# A helical minibinder for a PaaI family thioesterase

The target is a PaaI family thioesterase from Euzebyales, or possibly one domain of it.

Target sequence: MPTPEEVRRRFAGTPLYPLLGIALVEIEPDRVVAAMTAAAVHCNIDGVVHGGLYGLLADTAMGCAARTGQSAGSRNKTLEMSVDFFAGAAAGDRLRAEGVVTARAGRFAWAEATVTAAPGDEPPRPIGRARSLNYEVPSG

Starting binder sequence: MRRRRPMSPELRRRFREVKASLRRQVDAVQRLVAAGELDREELAELGEALGEAHHRQIEALRREWEAE

Folding the sequences together gives this model.
């Protein structure tokens, strides 16, 4: 099974994440937290964070959580995902997605995520929620 | 005899979304079957797991409803 180090290494090899400022801040079996700080580049003209980034951050957390139970050399594929949007976020907000695997069967993993935003020094508040079905694509 | 309280519009929407998610998951699995990615044993195991995952989600929403 991939170790936290293997999950982090594959994550670090993906150029999209440093480009957007996304990092994995906690990696445990079946639980991964991804984080980013919103900046102007993440926002529309009104300074509101694009809702698609809630989905990306959540899928990152859920997919990496699924990876912790998959075979070395395999890849995770998100087969289905849904995202609920509760509230907006703005530049400067610290965003987090906590992805948790809730069930596994064979090459499949069901995951859920909560997405929170923490403006300034304020406590984090929920801004979205996601669910996904993940599939382990075997190595060659 | 006893009736349940009316479900809030938000909770009702979440019940609908859980059911829609199950449908999408079944569709995704069926595409894997059509592509030859699953054998019979994997499909049977998956069917049980889909049912269990759905049941857990529904029960969690029922607990929220009872707590409202």
């Amino acid at each position: 099974m991939p170790t936290p180090e293997e999950v982090r290494r594959r994550f670090a090899g993906t150029p999209l994440y440093p480009l957007l400022g996304i990092a994995l801040v906690e990696i445990e079996p079946d639980r991964v937290v991804a984080a980013m700080t919103a900046a102007a580049v993440h926002c529309n003209i009104d300074g509101v964070v694009h809702g698609g980034l809630y989905g990306l951050l959540a899928d990152t957390a859920m997919g990496c959580a699924a990876r912790t139970g998959q075979s070395a050399g395999s890849r995770n594929k998100t087969l289905e995902m849904s995202v609920d949007f509760f509230a907006g976020a703005a530049a400067g907000d610290r965003l987090r997605a906590e992805g948790v695997v809730t069930a596994r069967a064979g090459r499949f993993a069901w995951a859920e995520a909560t997405v929170t935003a923490a403006p300034g020094d304020e406590p984090p508040r929920p801004i979205g929620r996601a669910r996904s079905l993940n599939y382990e694509v075997p190595s060659g | 005899m006893r009736r349940r309280r009316p479900m809030s519009p938000e909770l009702r929407r979440r019940f609908r979304e859980v059911k829609a998610s199950l449908r999408r998951q079944v569709d995704a699995v069926q595409r894997l079957v059509a592509a030859g990615e699953l054998d019979r044993e994997e499909l049977a195991e998956l069917g049980e797991a889909l049912g269990e995952a759905h049941h857990r989600q529904i029960e969690a929403l029922r607990r929220e409803w009872e707590a409202e």

The site is a face of the target's β-sheet, where hydrophobic L79, F108, W110 and L133 lie among charged E80, D84, E112 and R131. The 68-residue binder meets it with two helices joined by a loop, so residues numbered above 68 belong to the target. All structures and binding outcomes here are computer predictions, not measurements. Each variant is compared with the parent sequence, the best design up to that point.

## Helix 1 and the strand around E80

The first variant is Q25M+A44R. Binder Q25 hydrogen-bonds to target E80 and W110 and rests against E80 and L133, while A44 makes no lasting contact. It scores below the parent sequence, with no reliable binding pose. Methionine lacks glutamine's amide, which may matter between these polar partners.

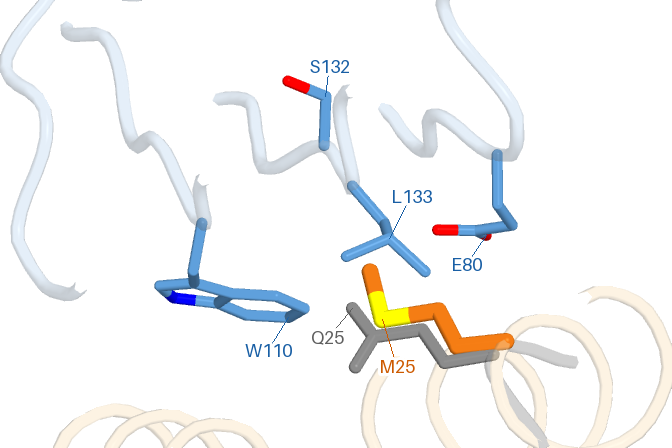
Q25M near target E80, W110 and L133, with the old side chain gray, the new one orange and target residues blue. These views use one predicted model apiece and draw its polar contacts as dashes; the text follows the consensus of the predictions, so the two can differ.

R24H+E45D alters an arginine that lies against E80 in a salt bridge, and a glutamate that grazes G106. Predicted affinity decreases, and the binder's placement becomes uncertain. Histidine, shorter and mostly neutral, is probably a poor partner for E80.

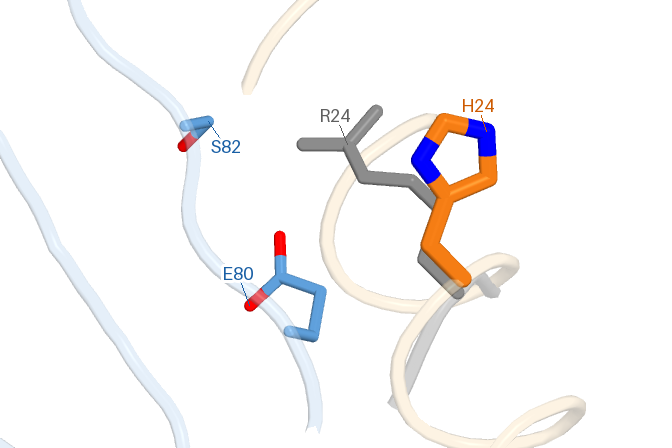
R24H beside target E80 and S82.

In S21R+L32Q+E37A, the original serine hydrogen-bonds to E80, the leucine touches L79, F108 and Y135, and the glutamate forms a backbone hydrogen bond with R107. The variant scores lower and has no dependable pose. A polar glutamine facing hydrophobic residues is one plausible cause.

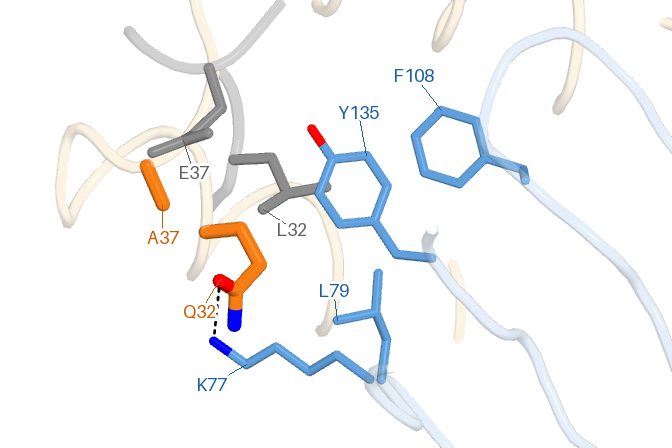
L32Q and E37A with target L79, F108 and Y135.

Q25H+A53V replaces the glutamine bonded to E80 and W110, plus an alanine resting on W110. Predicted affinity falls, with no clear docking arrangement. Histidine can hydrogen-bond, but its ring may not reproduce glutamine's reach.

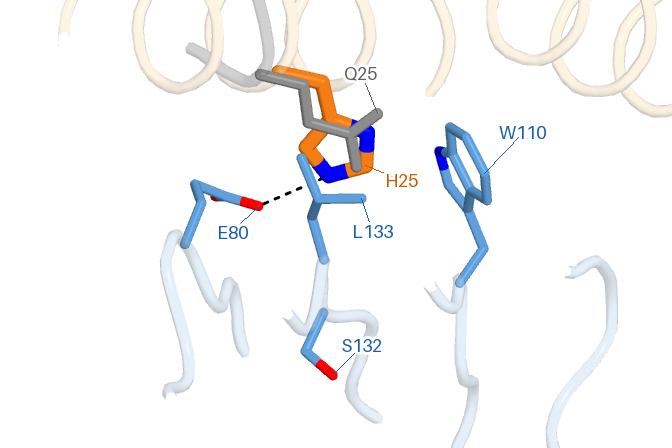
Q25H among target E80, W110 and L133.

R13N+Q25L changes the same glutamine and an arginine that forms a salt bridge with D84. This pair scores below the parent sequence and cannot be placed with confidence. Leucine offers no hydrogen bonds and asparagine no charge, so either could be responsible.

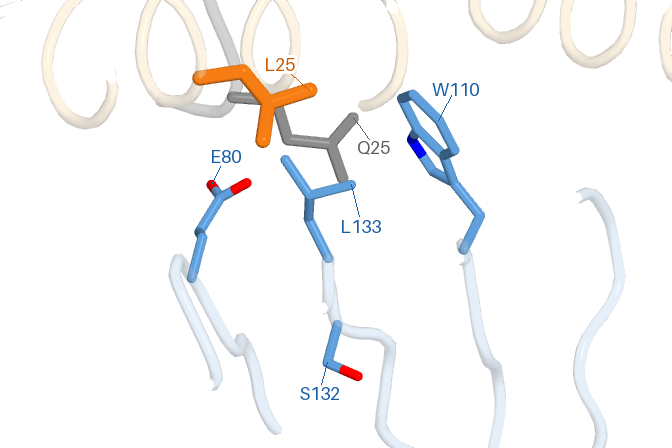
Q25L facing target E80, W110 and L133.

Q25E+L32E+Q57I involves Q25 again, L32 on its hydrophobic patch, and Q57, which only brushes E112. Predicted affinity decreases and the pose is unresolved. In the parent's arrangement, one new carboxylate would face acidic E80 and another the hydrophobic patch, both probably unfavorable. The starting design remains the parent sequence.

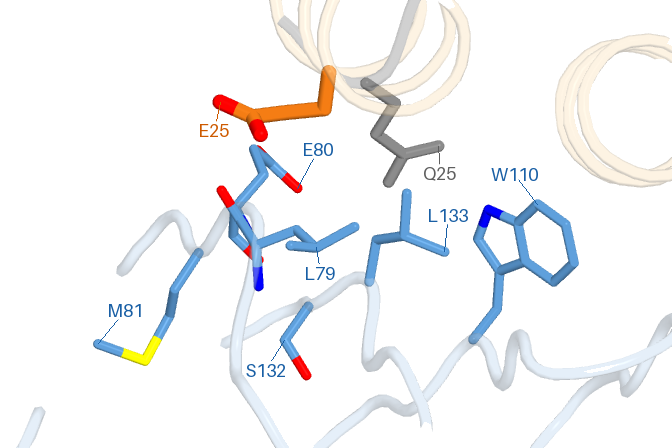
Q25E, laid onto the earlier design's pose, near target E80, W110 and L133.

## The aromatic surface at F108 and W110

V29I adds one carbon to a valine that scarcely reaches target F108 and L133. It scores far above the starting design and becomes the parent sequence. I29 sits against both residues, probably filling a hydrophobic gap. Elsewhere, binder R56 gains contact with T102 and a salt bridge to E112, while the R13–D84 and E17–R131 bridges disappear. Those two bridges therefore seem dispensable.

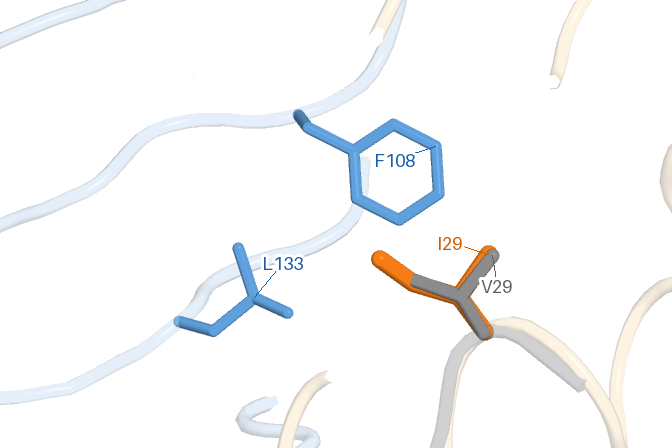
V29I against target F108 and L133.

E10R+L50F changes a glutamate with no steady contact and a leucine lying on W110. Predicted affinity decreases. R10 also stays clear of the target and F50 still touches W110, but the R56–E112 bridge is lost. The larger ring may shift helix 2, though the charge reversal could also contribute.

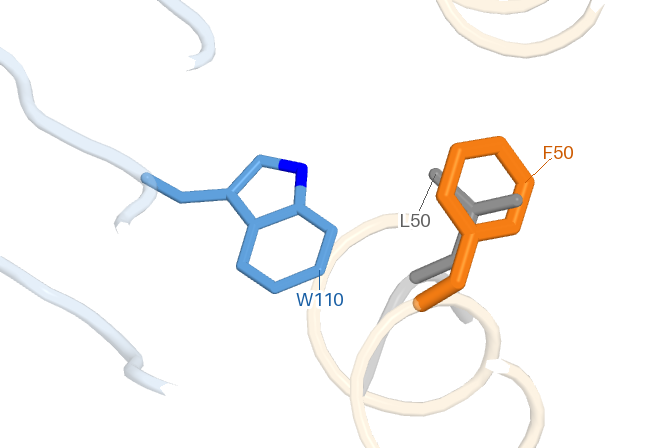
L50F beside target W110.

A28Y+L38F+L46Y puts rings where alanine touches L79, the loop leucine touches F108, and L46 touches A105 and F108. The variant scores far below the parent sequence, without a trustworthy pose. Together the rings probably overcrowd the interface.

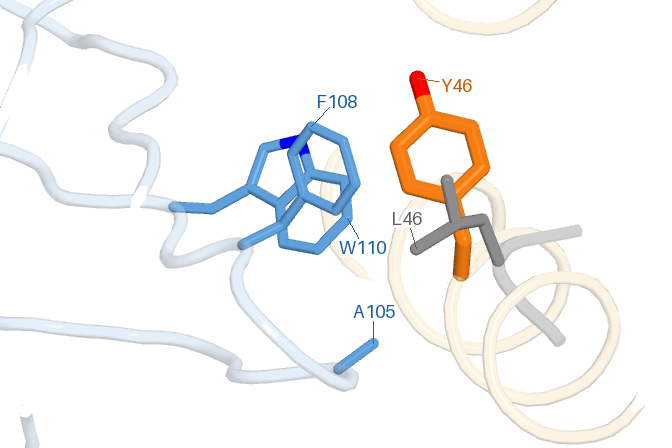
L46Y near target A105, F108 and W110.

## The edge at D84 and R131

E10Q+E17S removes two negative charges. Binder E10 has no regular partner, and E17 only skims S82, D84 and R131. Predicted affinity increases, and both changes are carried forward. S17 hydrogen-bonds to D84 and R131, Q10 grazes F85 and F86, and binder V18 and S21 settle against R131. A small hydroxyl can partner both acid and base, which may let helix 1 lie closer.

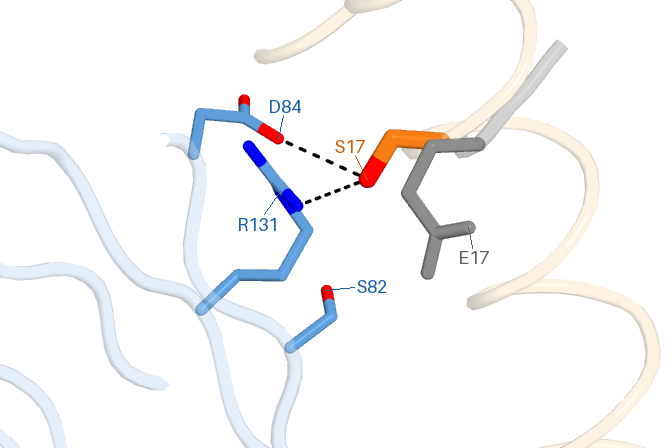
E17S with target S82, D84 and R131.

## The binder's loop and helix 2

E37L+L38Y+A49F replaces a glutamate hydrogen-bonded to R107 and Y135, a leucine on F108 and an alanine on W110. Predicted affinity drops sharply, and no convincing pose emerges. Crowding by the rings and loss of the Y135 bond are both possible reasons.

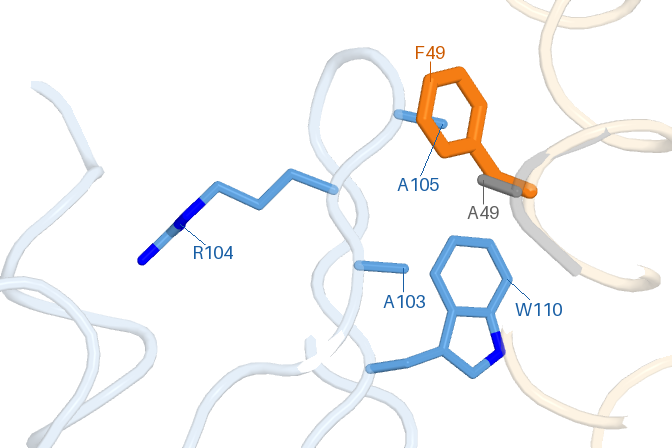
A49F near target A103, A105 and W110.

In D27A+L38I+A53V, the aspartate has no stable contact, the leucine touches F108 and the alanine touches W110. This variant scores above the parent sequence and replaces it. A27 stays out of contact, while I38 and V53 keep their predecessors' partners. Binder R56 trades its T102 packing and E112 bridge for a hydrogen bond to T102's backbone, Q57 hydrogen-bonds to E112, and I29 loses F108. Helix 2 may sit better, but no single change can be credited. A53V also appeared with Q25H, suggesting that histidine was the problem there.

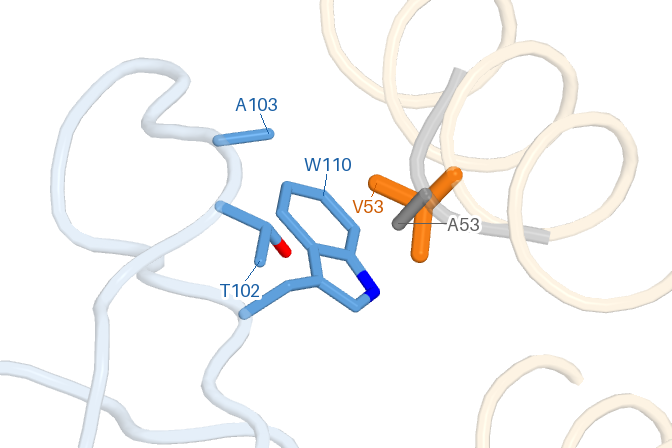
A53V beside target T102, A103 and W110.

L46A+A49V shrinks a residue on F108 and enlarges one on W110. Predicted affinity increases, making this the parent sequence. A46 still touches F108, and V49 reaches A105 as well as W110. Binder I29 regains F108, and E42 forms a salt bridge with R107. Moving bulk one turn along the helix probably matches the surface better.

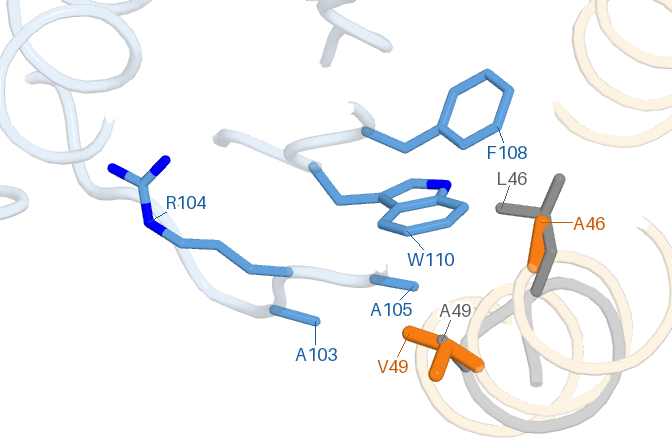
L46A and A49V with target A105, F108 and W110.

## The rim and center of the sheet

Q10M+R14L+L50Q changes Q10 on target F86, R14 on D84 and F86, and L50 on W110. Predicted affinity is essentially unchanged, so the parent sequence stays. Each replacement keeps the same partners, and binder E64 gains a salt bridge with R129. These positions seem tolerant of altered polarity, although opposing effects could cancel.

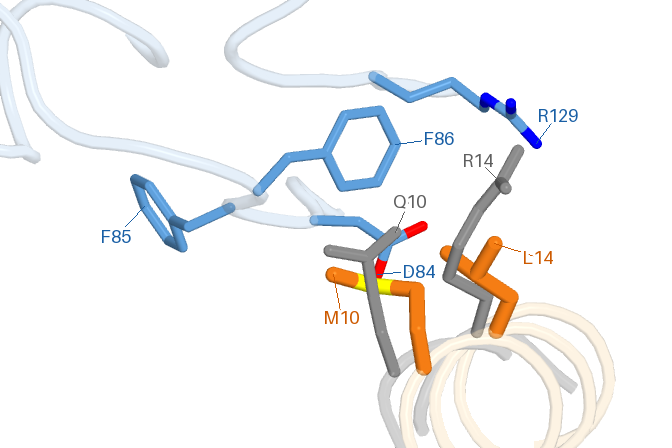
Q10M and R14L near target D84, F86 and R129.

A46P replaces the alanine touching F108. It scores about level with the parent sequence and is not kept. P46 contacts A105 and F108, and binder L43 reaches F108, but E37 loses its bond to Y135. Proline usually disrupts helices, but may be tolerated this close to the start of helix 2.

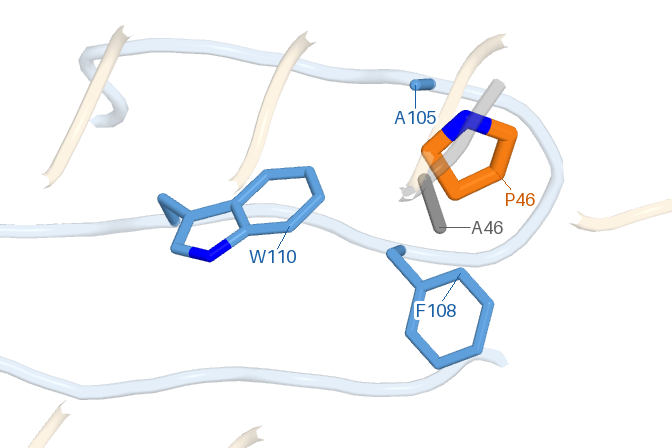
A46P with target A105, F108 and W110.

A28L+L50W+R56L alters the alanine on L79, the leucine on W110 and the arginine bonded to T102's backbone. The result scores far lower. L28 touches L79 and E80 and W50 stays on W110, but L56 has no steady contact. The lost hydrogen bond and the added bulk may both count.

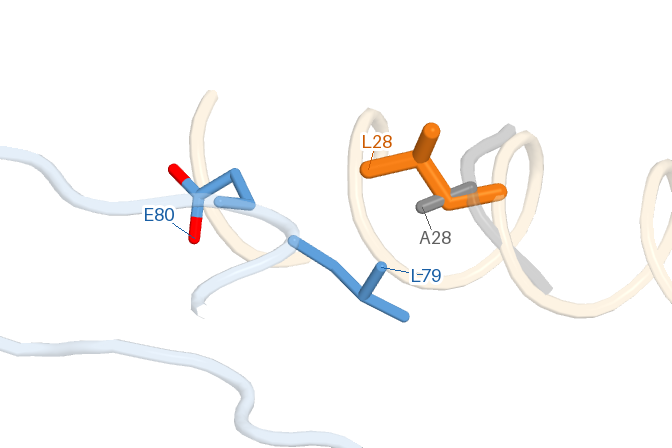
A28L beside target L79 and E80.

Q25K+V53Y replaces the glutamine bonded to E80 and W110, and the valine on W110. Predicted affinity decreases greatly. K25 forms a salt bridge with E80 and touches W110 and L133, but lacks the W110 hydrogen bond. Y53 lies against W110 and E112, hydrogen-bonding to the latter, and I38 reaches Y135. However, binder R14 loses F86, and V18 and S21 lose R131, suggesting that the new contacts come at the cost of displacing helix 1.

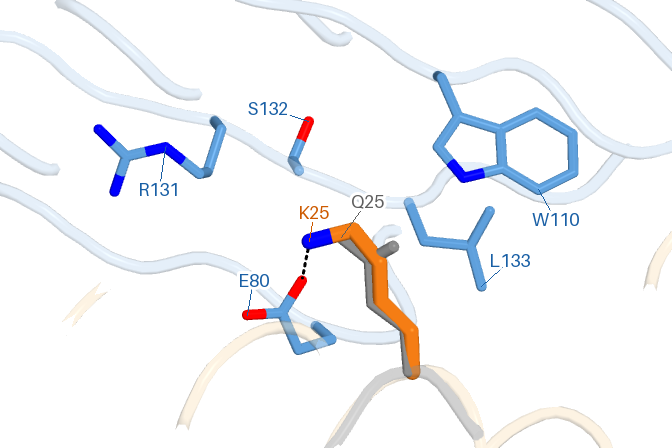
Q25K among target E80, W110, R131 and L133.

R14Y swaps the arginine resting on D84 and F86. It scores much like the parent sequence, which is retained. Y14 keeps both partners and hydrogen-bonds to F85's backbone. The E64–R129 bridge appears while V18 loses R131, so gains and losses may balance.

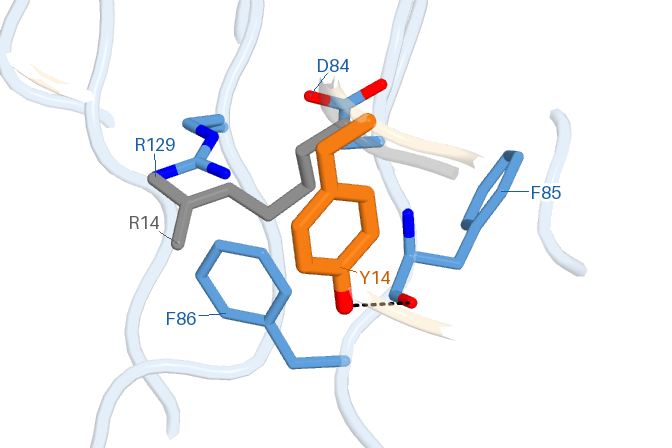
R14Y with target D84, F85 and F86.

## The whole interface

The best design is E10Q+E17S+D27A+V29I+L38I+L46A+A49V+A53V. It scores far above the starting design, and its interface is predicted with confidence.

Final binder sequence: MRRRRPMSPQLRRRFRSVKASLRRQVAAIQRLVAAGEIDREELAEAGEVLGEVHHRQIEALRREWEAE

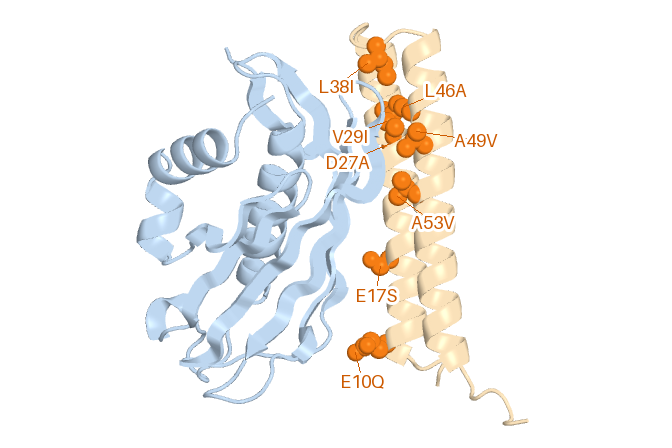
The final complex, with the target pale blue, the binder pale orange and side chains that differ from the start as orange spheres.

The predictions favor small to medium aliphatic side chains over the target's hydrophobic center. Isoleucine at binder position 29, against F108 and L133, is the clearest gain. L32, I38 and A46 also cover F108, A28 meets L79, and V49, L50 and V53 cover W110.

Around that center, they favor specific polar partners: Q25 for E80 and W110, R24 and S21 for E80, and S17 for D84 and R131. On the other side, E37 and E42 engage R107, R56 bonds to T102, and Q57 bonds to E112. Positions 10 and 14 appear more permissive.

They argue against replacing Q25, making position 32 polar, or adding aromatic bulk at 28, 38, 46, 49, 50 or 53. Each of these was tried only alongside other changes, so individual blame is uncertain, but every such variant scores below its parent sequence.